The target was a restriction system protein Mrr-like N-terminal domain-containing protein from Nitrospiraceae, possibly just one domain of it: MDDSSVVERGRNLIKDLKSHVIDTFSKDPRGRLQGEGLGNSEIEKLAGLEIPLDRPPSKKQEHWLTWTIVQRLVADGFVEPVFTKKTKYRLTGMSDHHT

The starting design was a 75-residue minibinder: DDEFREALREFNRVRDRFEAAFDELGVDFGDDPPPPPPTPAQQALVDEMWDAIQELLANGSLLILLLAARRRRRQ

Backbone model:
């Protein structure tokens, strides 16, 4: 029961991981359509994806999980990069109407 | 605690595996401007990372870590 319950919650998060991050963008004015955008570190904090690590990552690896999710959302068309001094991301307006 | 440590080891194992591959391909995960549009090899690696993340969720490792992160923020 306990192991099954954890696995079931894991499956629900797999189905909703994209939606969770999309929702995170939607709750911040910078992440909405025509907003200034959110960087990977900002998305990570707002989405609750900051994993407590036993060793610090290199700067290149600092946000690998969040970066990967965001790249998936870009590939799927839900998120677009916005170029200023650093690359930031925002919703495209193609919400998850079909999810 | 033992479940948390095991989950963290799985998470770090995925990171370490892909770090070497990304170093060879020149990918940077930081907040700096992203590299030019990815090559087919880089895109395939991102797809593999996505699959590895899904596996970490499916086996409960990532869920354990996210729940631990939530508890600390609530305090």
């Amino acid at each position: 029961m306990d192991d099954s319950s954890v696995v079931e919650r894991g499956r629900n998060l797999i189905k909703d991981l994209k939606s969770h991050v999309i929702d995170t963008f939607s709750k911040d004015p910078r992440g909405r359509l025509q907003g200034e955008g959110l960087g990977n570190s900002e998305i990570e904090k707002l989405a609750g994806l900051e994993i407590p690590l036993d060793r610090p990552p290199s700067k290149k690896q600092e946000h690998w999980l969040t970066w990967t999710i965001v790249q998936r959302l870009v590939a799927d068309g839900f998120v677009e990069p916005v170029f200023t001094k650093k690359t930031k991301y925002r919703l495209t307006g193609m919400s998850d109407h079909h999810t | 605690d033992d479940e948390f440590r095991e989950a963290l080891r799985e998470f770090n194992r995925v990171r370490d595996r892909f770090e070497a591959a990304f170093d060879e391909l020149g990918v940077d995960f930081g907040d700096d401007p992203p590299p030019p549009p990815p090559t087919p090899a880089q895109q395939a690696l991102v797809d593999e990372m996505w699959d590895a993340i899904q596996e970490l969720l499916a086996n409960g490792s990532l869920l354990i870590l996210l729940l631990a992160a939530r508890r600390r923020r609530r305090q």

The site centered on the target's helical Trp64, Leu65, Trp67, Thr68 and Ile69. Its Ile14, Lys18 and Arg72 lay on one flank, and a loop from Gly48 to Ser58, leading to Lys59, Lys60 and Gln61, lay on another. The binder met this surface with three helices and a long, proline-rich loop. All structures and binding effects here were computed rather than measured, so they may be mistaken.

The first mutant, Asp16Pro, was expected to hurt. In the binder's first helix, Asp16 had formed a salt bridge with the target's Arg55, whereas proline made no steady contact. Proline lacks both the charge and the backbone NH that a helix needs, and either deficit could have mattered.

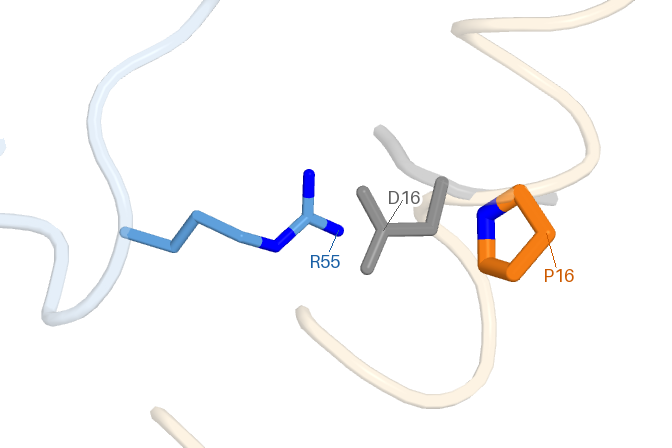
Asp16Pro beside the target's Arg55, with the old side chain gray, the new one orange and target residues blue. These views use one predicted model apiece and draw its polar contacts as dashes; some don't hold up in repeat predictions, and the text doesn't count them.

Ala58Leu + Leu62His + Leu65Ala was far less likely to bind, by the model, which could not place it with confidence. Ala58, in the second helix, had no steady partner, while the third helix's Leu62 and Leu65 had rested on the target's Leu65 and Ile51, respectively. Making one leucine polar and shortening the other plausibly spoiled that hydrophobic packing, though added bulk at 58 may have contributed.

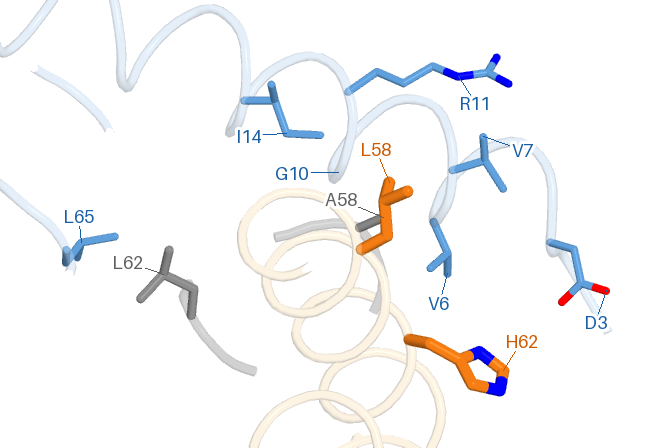
Ala58Leu and Leu62His near the target's Val6, Gly10, Ile14 and Leu65.

With Arg15Lys + Gly30Glu + Arg72Tyr, the score hardly moved. Lys15 kept the first helix against the target's Gln61 and Trp64 without arginine's close approach to the like-charged Arg55. In the loop, Glu30 added a hydrogen bond to the target's His63, and in the third helix Tyr72 took over the contact with its Pro52. Binder Glu19 lost a hydrogen bond to target Gln61, so small gains and losses may have canceled.

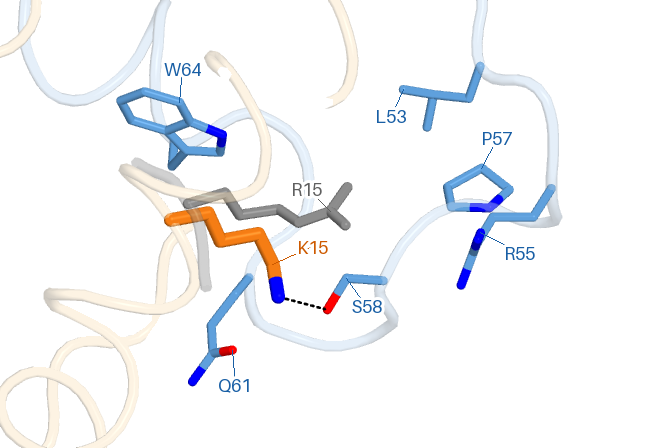
Arg15Lys among the target's Arg55, Gln61 and Trp64.

Trp50Gln + Arg72Phe was expected to hurt badly, and yielded no reliable complex. From the second helix, Trp50 had covered the target's Lys18, Ile69 and Arg72. Since an aromatic ring at binder position 72 had just been tolerated, the likelier cause was trading tryptophan's broad face for a smaller, polar side chain.

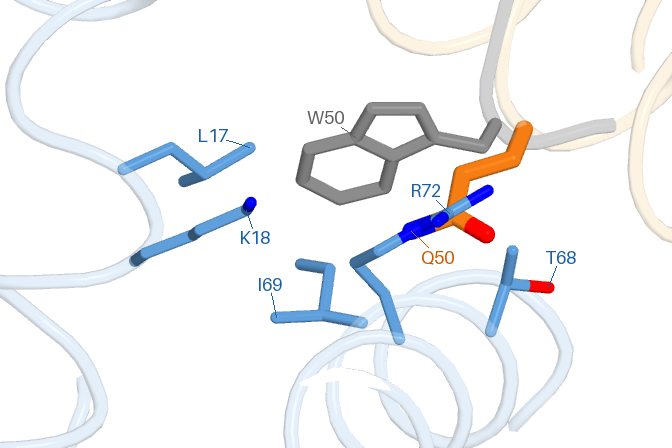
Trp50Gln, laid onto the earlier design's pose, with the target's Lys18, Ile69 and Arg72.

Asn12Glu + Trp50Tyr was superior by the score and became the working design. Tyr50 kept tryptophan's partners and added the target's Ile14, while binder Ile53 gained target Ile14 and Ile69. In the first helix, Glu12 hydrogen-bonded to the backbone of target Asp54, a residue Asn12 had also engaged. A smaller ring may have let the second helix settle closer, but the two swaps were not separated.

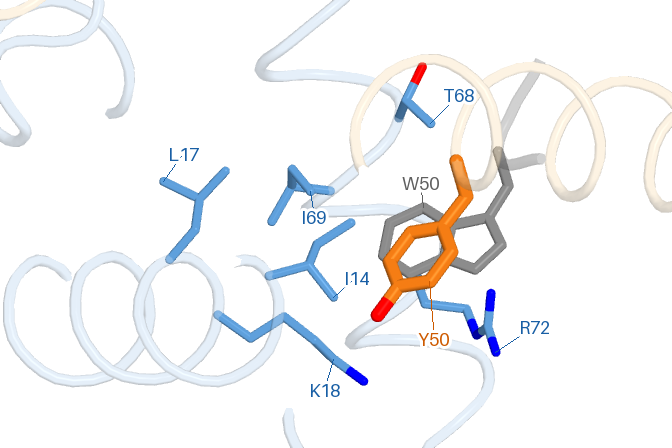
Trp50Tyr with the target's Ile14, Lys18, Ile69 and Arg72.

Glu12Gln + Val27His + Phe29Ser was about as likely to bind as the working design, by the model. Gln12 hydrogen-bonded to the target's Asp54 and touched its Leu53. In the binder's loop, His27 gave up valine's contact with target Trp67, and Ser29 abandoned phenylalanine's extensive packing from target Lys60 to Trp67. That packing was apparently more dispensable than it looked.

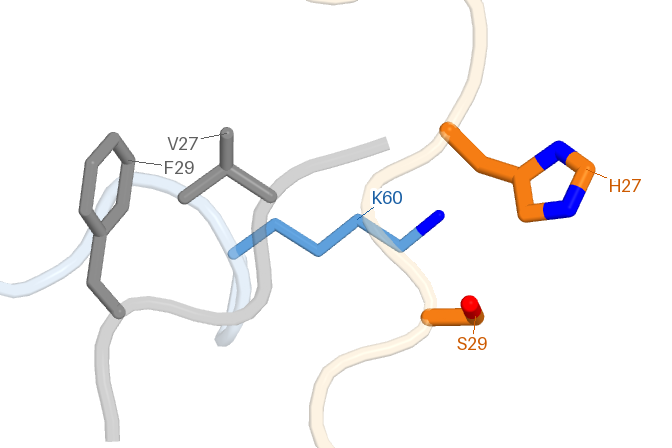
Phe29Ser and Val27His near the target's Lys60, with the old binder laid onto the new pose.

The model judged Leu8Met + Glu19Gln + Gln54Leu less likely to bind. In the first helix, Met8 lost leucine's packing on the target's Leu53 and Asp54, and Gln19 still touched its Gln61 but without a hydrogen bond. In the second, Gln54 had lain along target Gly10, Arg11 and Ile14, whereas Leu54 only grazed Leu17. Binder Tyr50 and Ile53 also left Ile14, suggesting a less favorable seating of that helix.

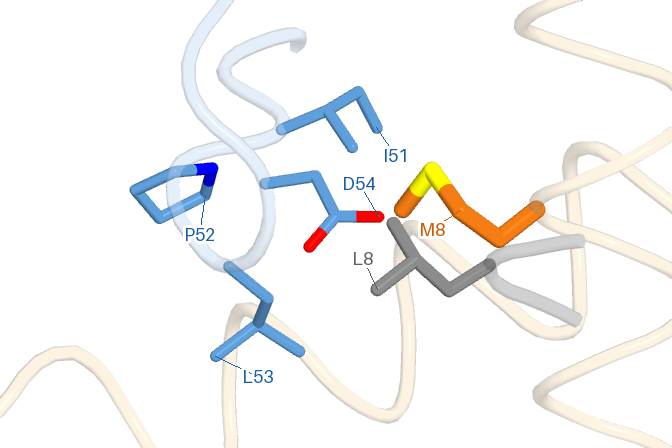
Leu8Met beside the target's Ile51, Leu53 and Asp54.

Phe29Pro + Pro35Lys, both in the loop, was expected neither to help nor to hurt. Pro29 kept a backbone hydrogen bond to the target's Asn40 and contact with its Trp67, shedding the rest of phenylalanine's packing. Lys35 reached target Phe83, where proline had no steady partner, with no net benefit.

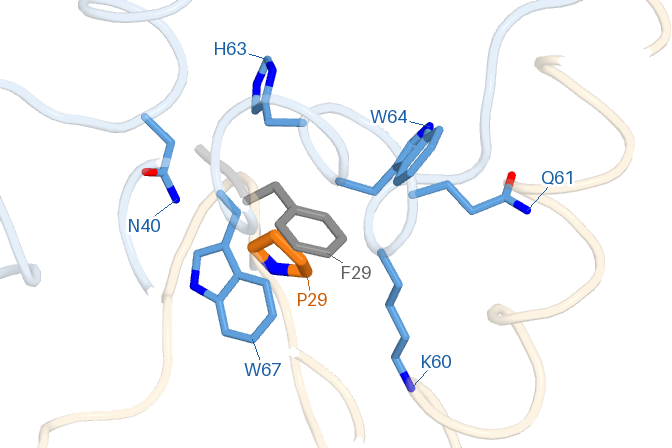
Phe29Pro with the target's Asn40, Lys60, Trp64 and Trp67.

Asp47Ala + Met49His proved greatly inferior by the score, with no trustworthy placement. Both swaps were in the second helix, where Asp47 had only brushed the target's Arg72 and Met49 had packed on its Trp64 and Thr68. A rigid, polar ring may have fitted poorly where flexible methionine had lain, although losing the acid near Arg72 could also have counted.

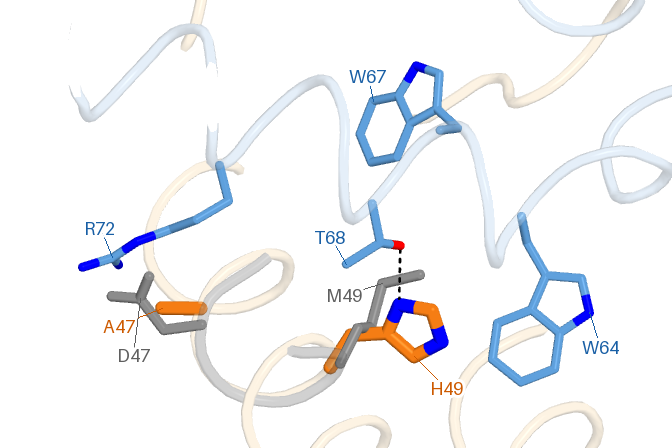
Met49His and Asp47Ala near the target's Trp64, Thr68 and Arg72.

Phe11Arg + Phe29Tyr + Asp32Pro was much less likely to bind, by the model. Phe11, in the first helix, had nestled among the target's Ile51, Leu53, Trp64 and Leu65. Arginine left that patch for a salt bridge to target Asp54 and a hydrogen bond to the Pro52 backbone, and binder Phe4, Leu8 and Val14 lost contacts too. In the loop, Tyr29 kept broad packing and Pro32 moved from target Lys86 to Thr87. The vacated hydrophobic patch seemed the best explanation.

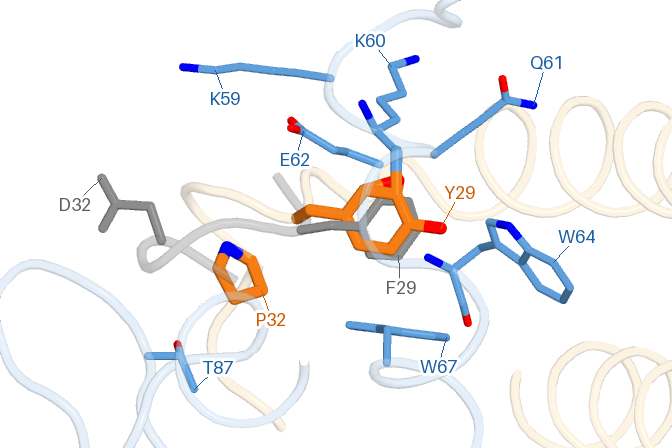
Phe29Tyr and Asp32Pro with the target's Lys60, Trp64, Trp67 and Thr87.

Leu25Phe + Leu56Val was expected to do serious harm, and the model found no convincing way to seat it. Leu25, in the first helix, had no steady target contact, and Leu56, in the second, only skimmed the target's Trp64. The contacts did not explain this result; the binder's own packing may have suffered.

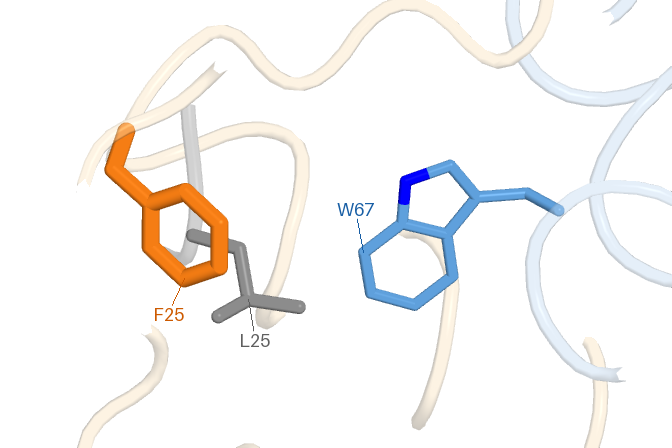
Leu25Phe, laid onto the earlier design's pose, near the target's Trp67.

Phe29Pro on its own came out level by the score. Proline touched the target's Lys60 and Trp67 but dropped phenylalanine's other contacts, including the backbone hydrogen bond to Asn40. This showed more directly that the model did not require a ring as large as phenylalanine's here.

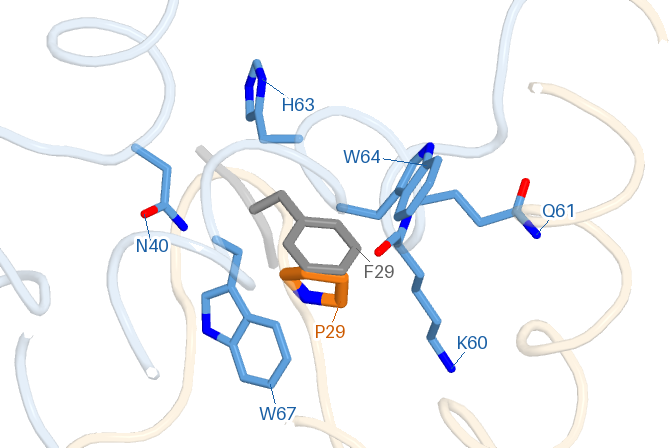
Phe29Pro alone, with the target's Asn40, Lys60, Trp64 and Trp67.

Phe29Pro + Asp31Lys + Pro38Leu was more likely to bind, by the model, and replaced the working design. Leu38 packed on the target's Trp67 and Gln71, where proline had made no steady contact. Lys31 surrendered aspartate's hydrogen bond to target Ser41, and Pro29 held its Asn40 and Trp67. As Phe29Pro alone had been neutral, the new leucine packing was an attractive explanation, though Lys31 or the combined reshaping of the loop could have been responsible.

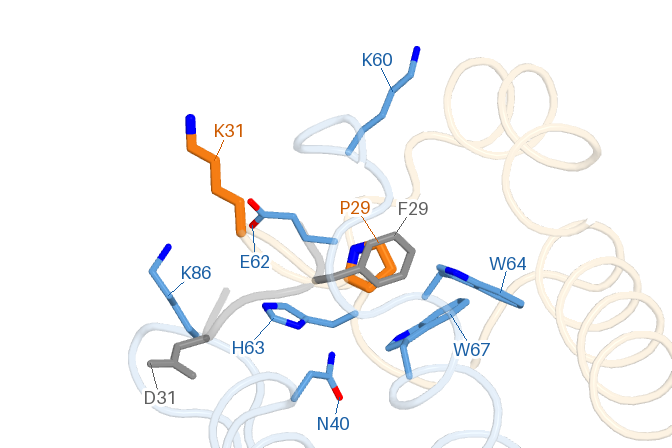
Phe29Pro and Asp31Lys near the target's Asn40, Trp67 and Lys86.

Val27Ile + Asp28Asn was inferior by the score. In the loop, Ile27 touched the target's Trp67 just as valine had, but Asn28 drew back from its Lys60. Removing a negative charge beside that lysine may have been costly. The effects also spread, with binder Val46 losing target Arg72 and binder Tyr50 losing target Ile14.

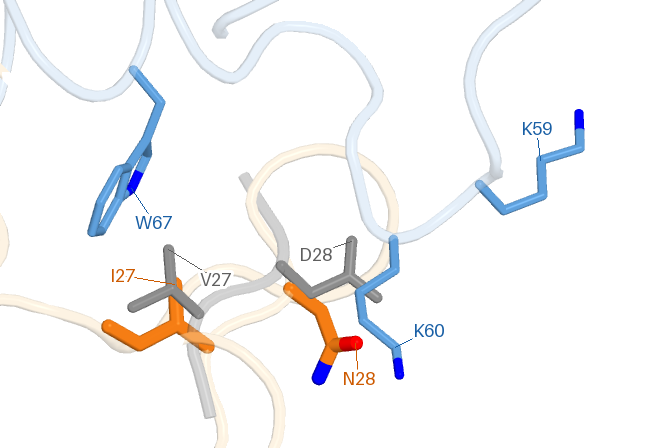
Val27Ile and Asp28Asn with the target's Lys59, Lys60 and Trp67.

For Glu19Gln + Leu62Phe, the model expected essentially no change. Gln19 lay against the target's Gln61 as glutamate had. Phe62 kept target Leu65 and reached Ile51, but binder Leu66 lost Ile51, so the larger side chain seemed merely to redistribute the packing.

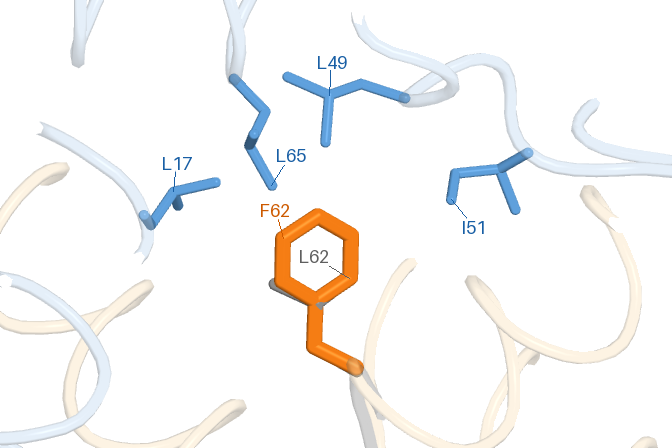
Leu62Phe beside the target's Leu49, Ile51 and Leu65.

The single swap Pro33Lys was expected to help, and it joined the working design. Proline had made only glancing contacts from the loop. Lysine lay along the target's Lys60 and Trp67 and hydrogen-bonded to the backbone of its Lys59, Lys60 and Glu62, while binder Phe18 gained target Trp64 and Trp67. A long side chain ending in an amine plausibly suited this spot by pairing aromatic contact with bonds to backbone carbonyls.

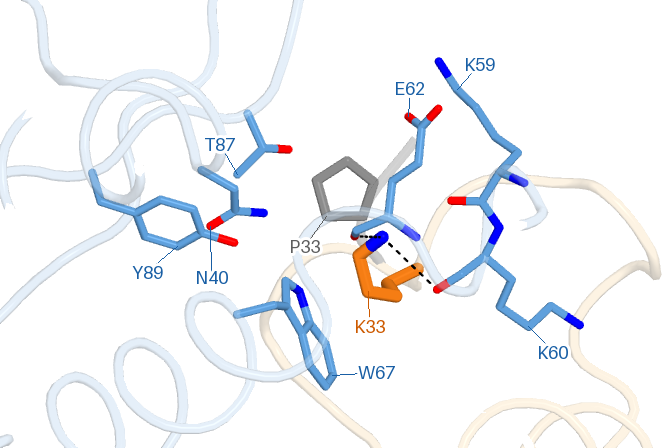
Pro33Lys with the target's Lys59, Lys60, Glu62 and Trp67.

Leu8Lys + Phe22Met, both in the first helix, lowered the modelled likelihood of binding. Lys8 still touched the target's Leu53 and added a salt bridge to its Asp54, but Met22 kept only Trp67 of phenylalanine's partners, losing Lys60. Binder Phe4 also left target Pro52, and binder Val27 left Lys60. The new charge pair apparently could not repay the lost packing.

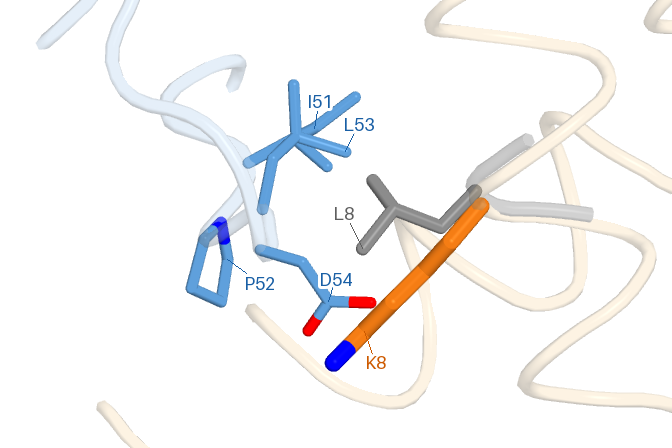
Leu8Lys beside the target's Pro52, Leu53 and Asp54.

The best design overall carried Asn12Glu + Phe29Pro + Asp31Lys + Pro33Lys + Pro38Leu + Trp50Tyr. It was far superior to the start by the score, with a confidently predicted interface: DDEFREALREFERVRDRFEAAFDELGVDPGKDKPPPPLTPAQQALVDEMYDAIQELLANGSLLILLLAARRRRRQ

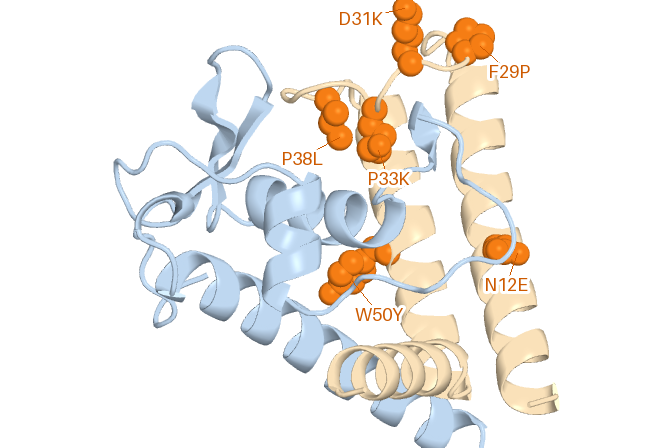
The whole final complex, with the target pale blue, the binder pale orange and side chains that differ from the start as orange spheres.

For this target, the predictions favored a hydrophobic core with well-placed polar edges, though most swaps came in groups and their individual roles remained inferences. The core called for an aromatic residue at binder position 11, against the target's Ile51, Leu53, Trp64 and Leu65, and another at 50, against its Ile14, Lys18, Ile69 and Arg72. Nonpolar binder residues at 8, 53, 62 and 65 supported them, with Gln54 lying along the target's Ile14.

At the edges, the model favored Asp16 opposite the target's Arg55, Asp28 near its Lys60, and Leu38 on its Trp67 and Gln71. The clearest single predicted gain was Lys33, reaching the target's backbone from Lys59 to Glu62. Binder positions 15, 29 and 72 tolerated alternatives.

The predictions argued against proline at helical position 16, against polar replacements in the core, and against giving up packing for a salt bridge to the target's Asp54. They also urged caution at binder positions 47 and 49, and at 25 and 56, where a pair of mild-looking swaps with almost no target contact was expected to be very damaging.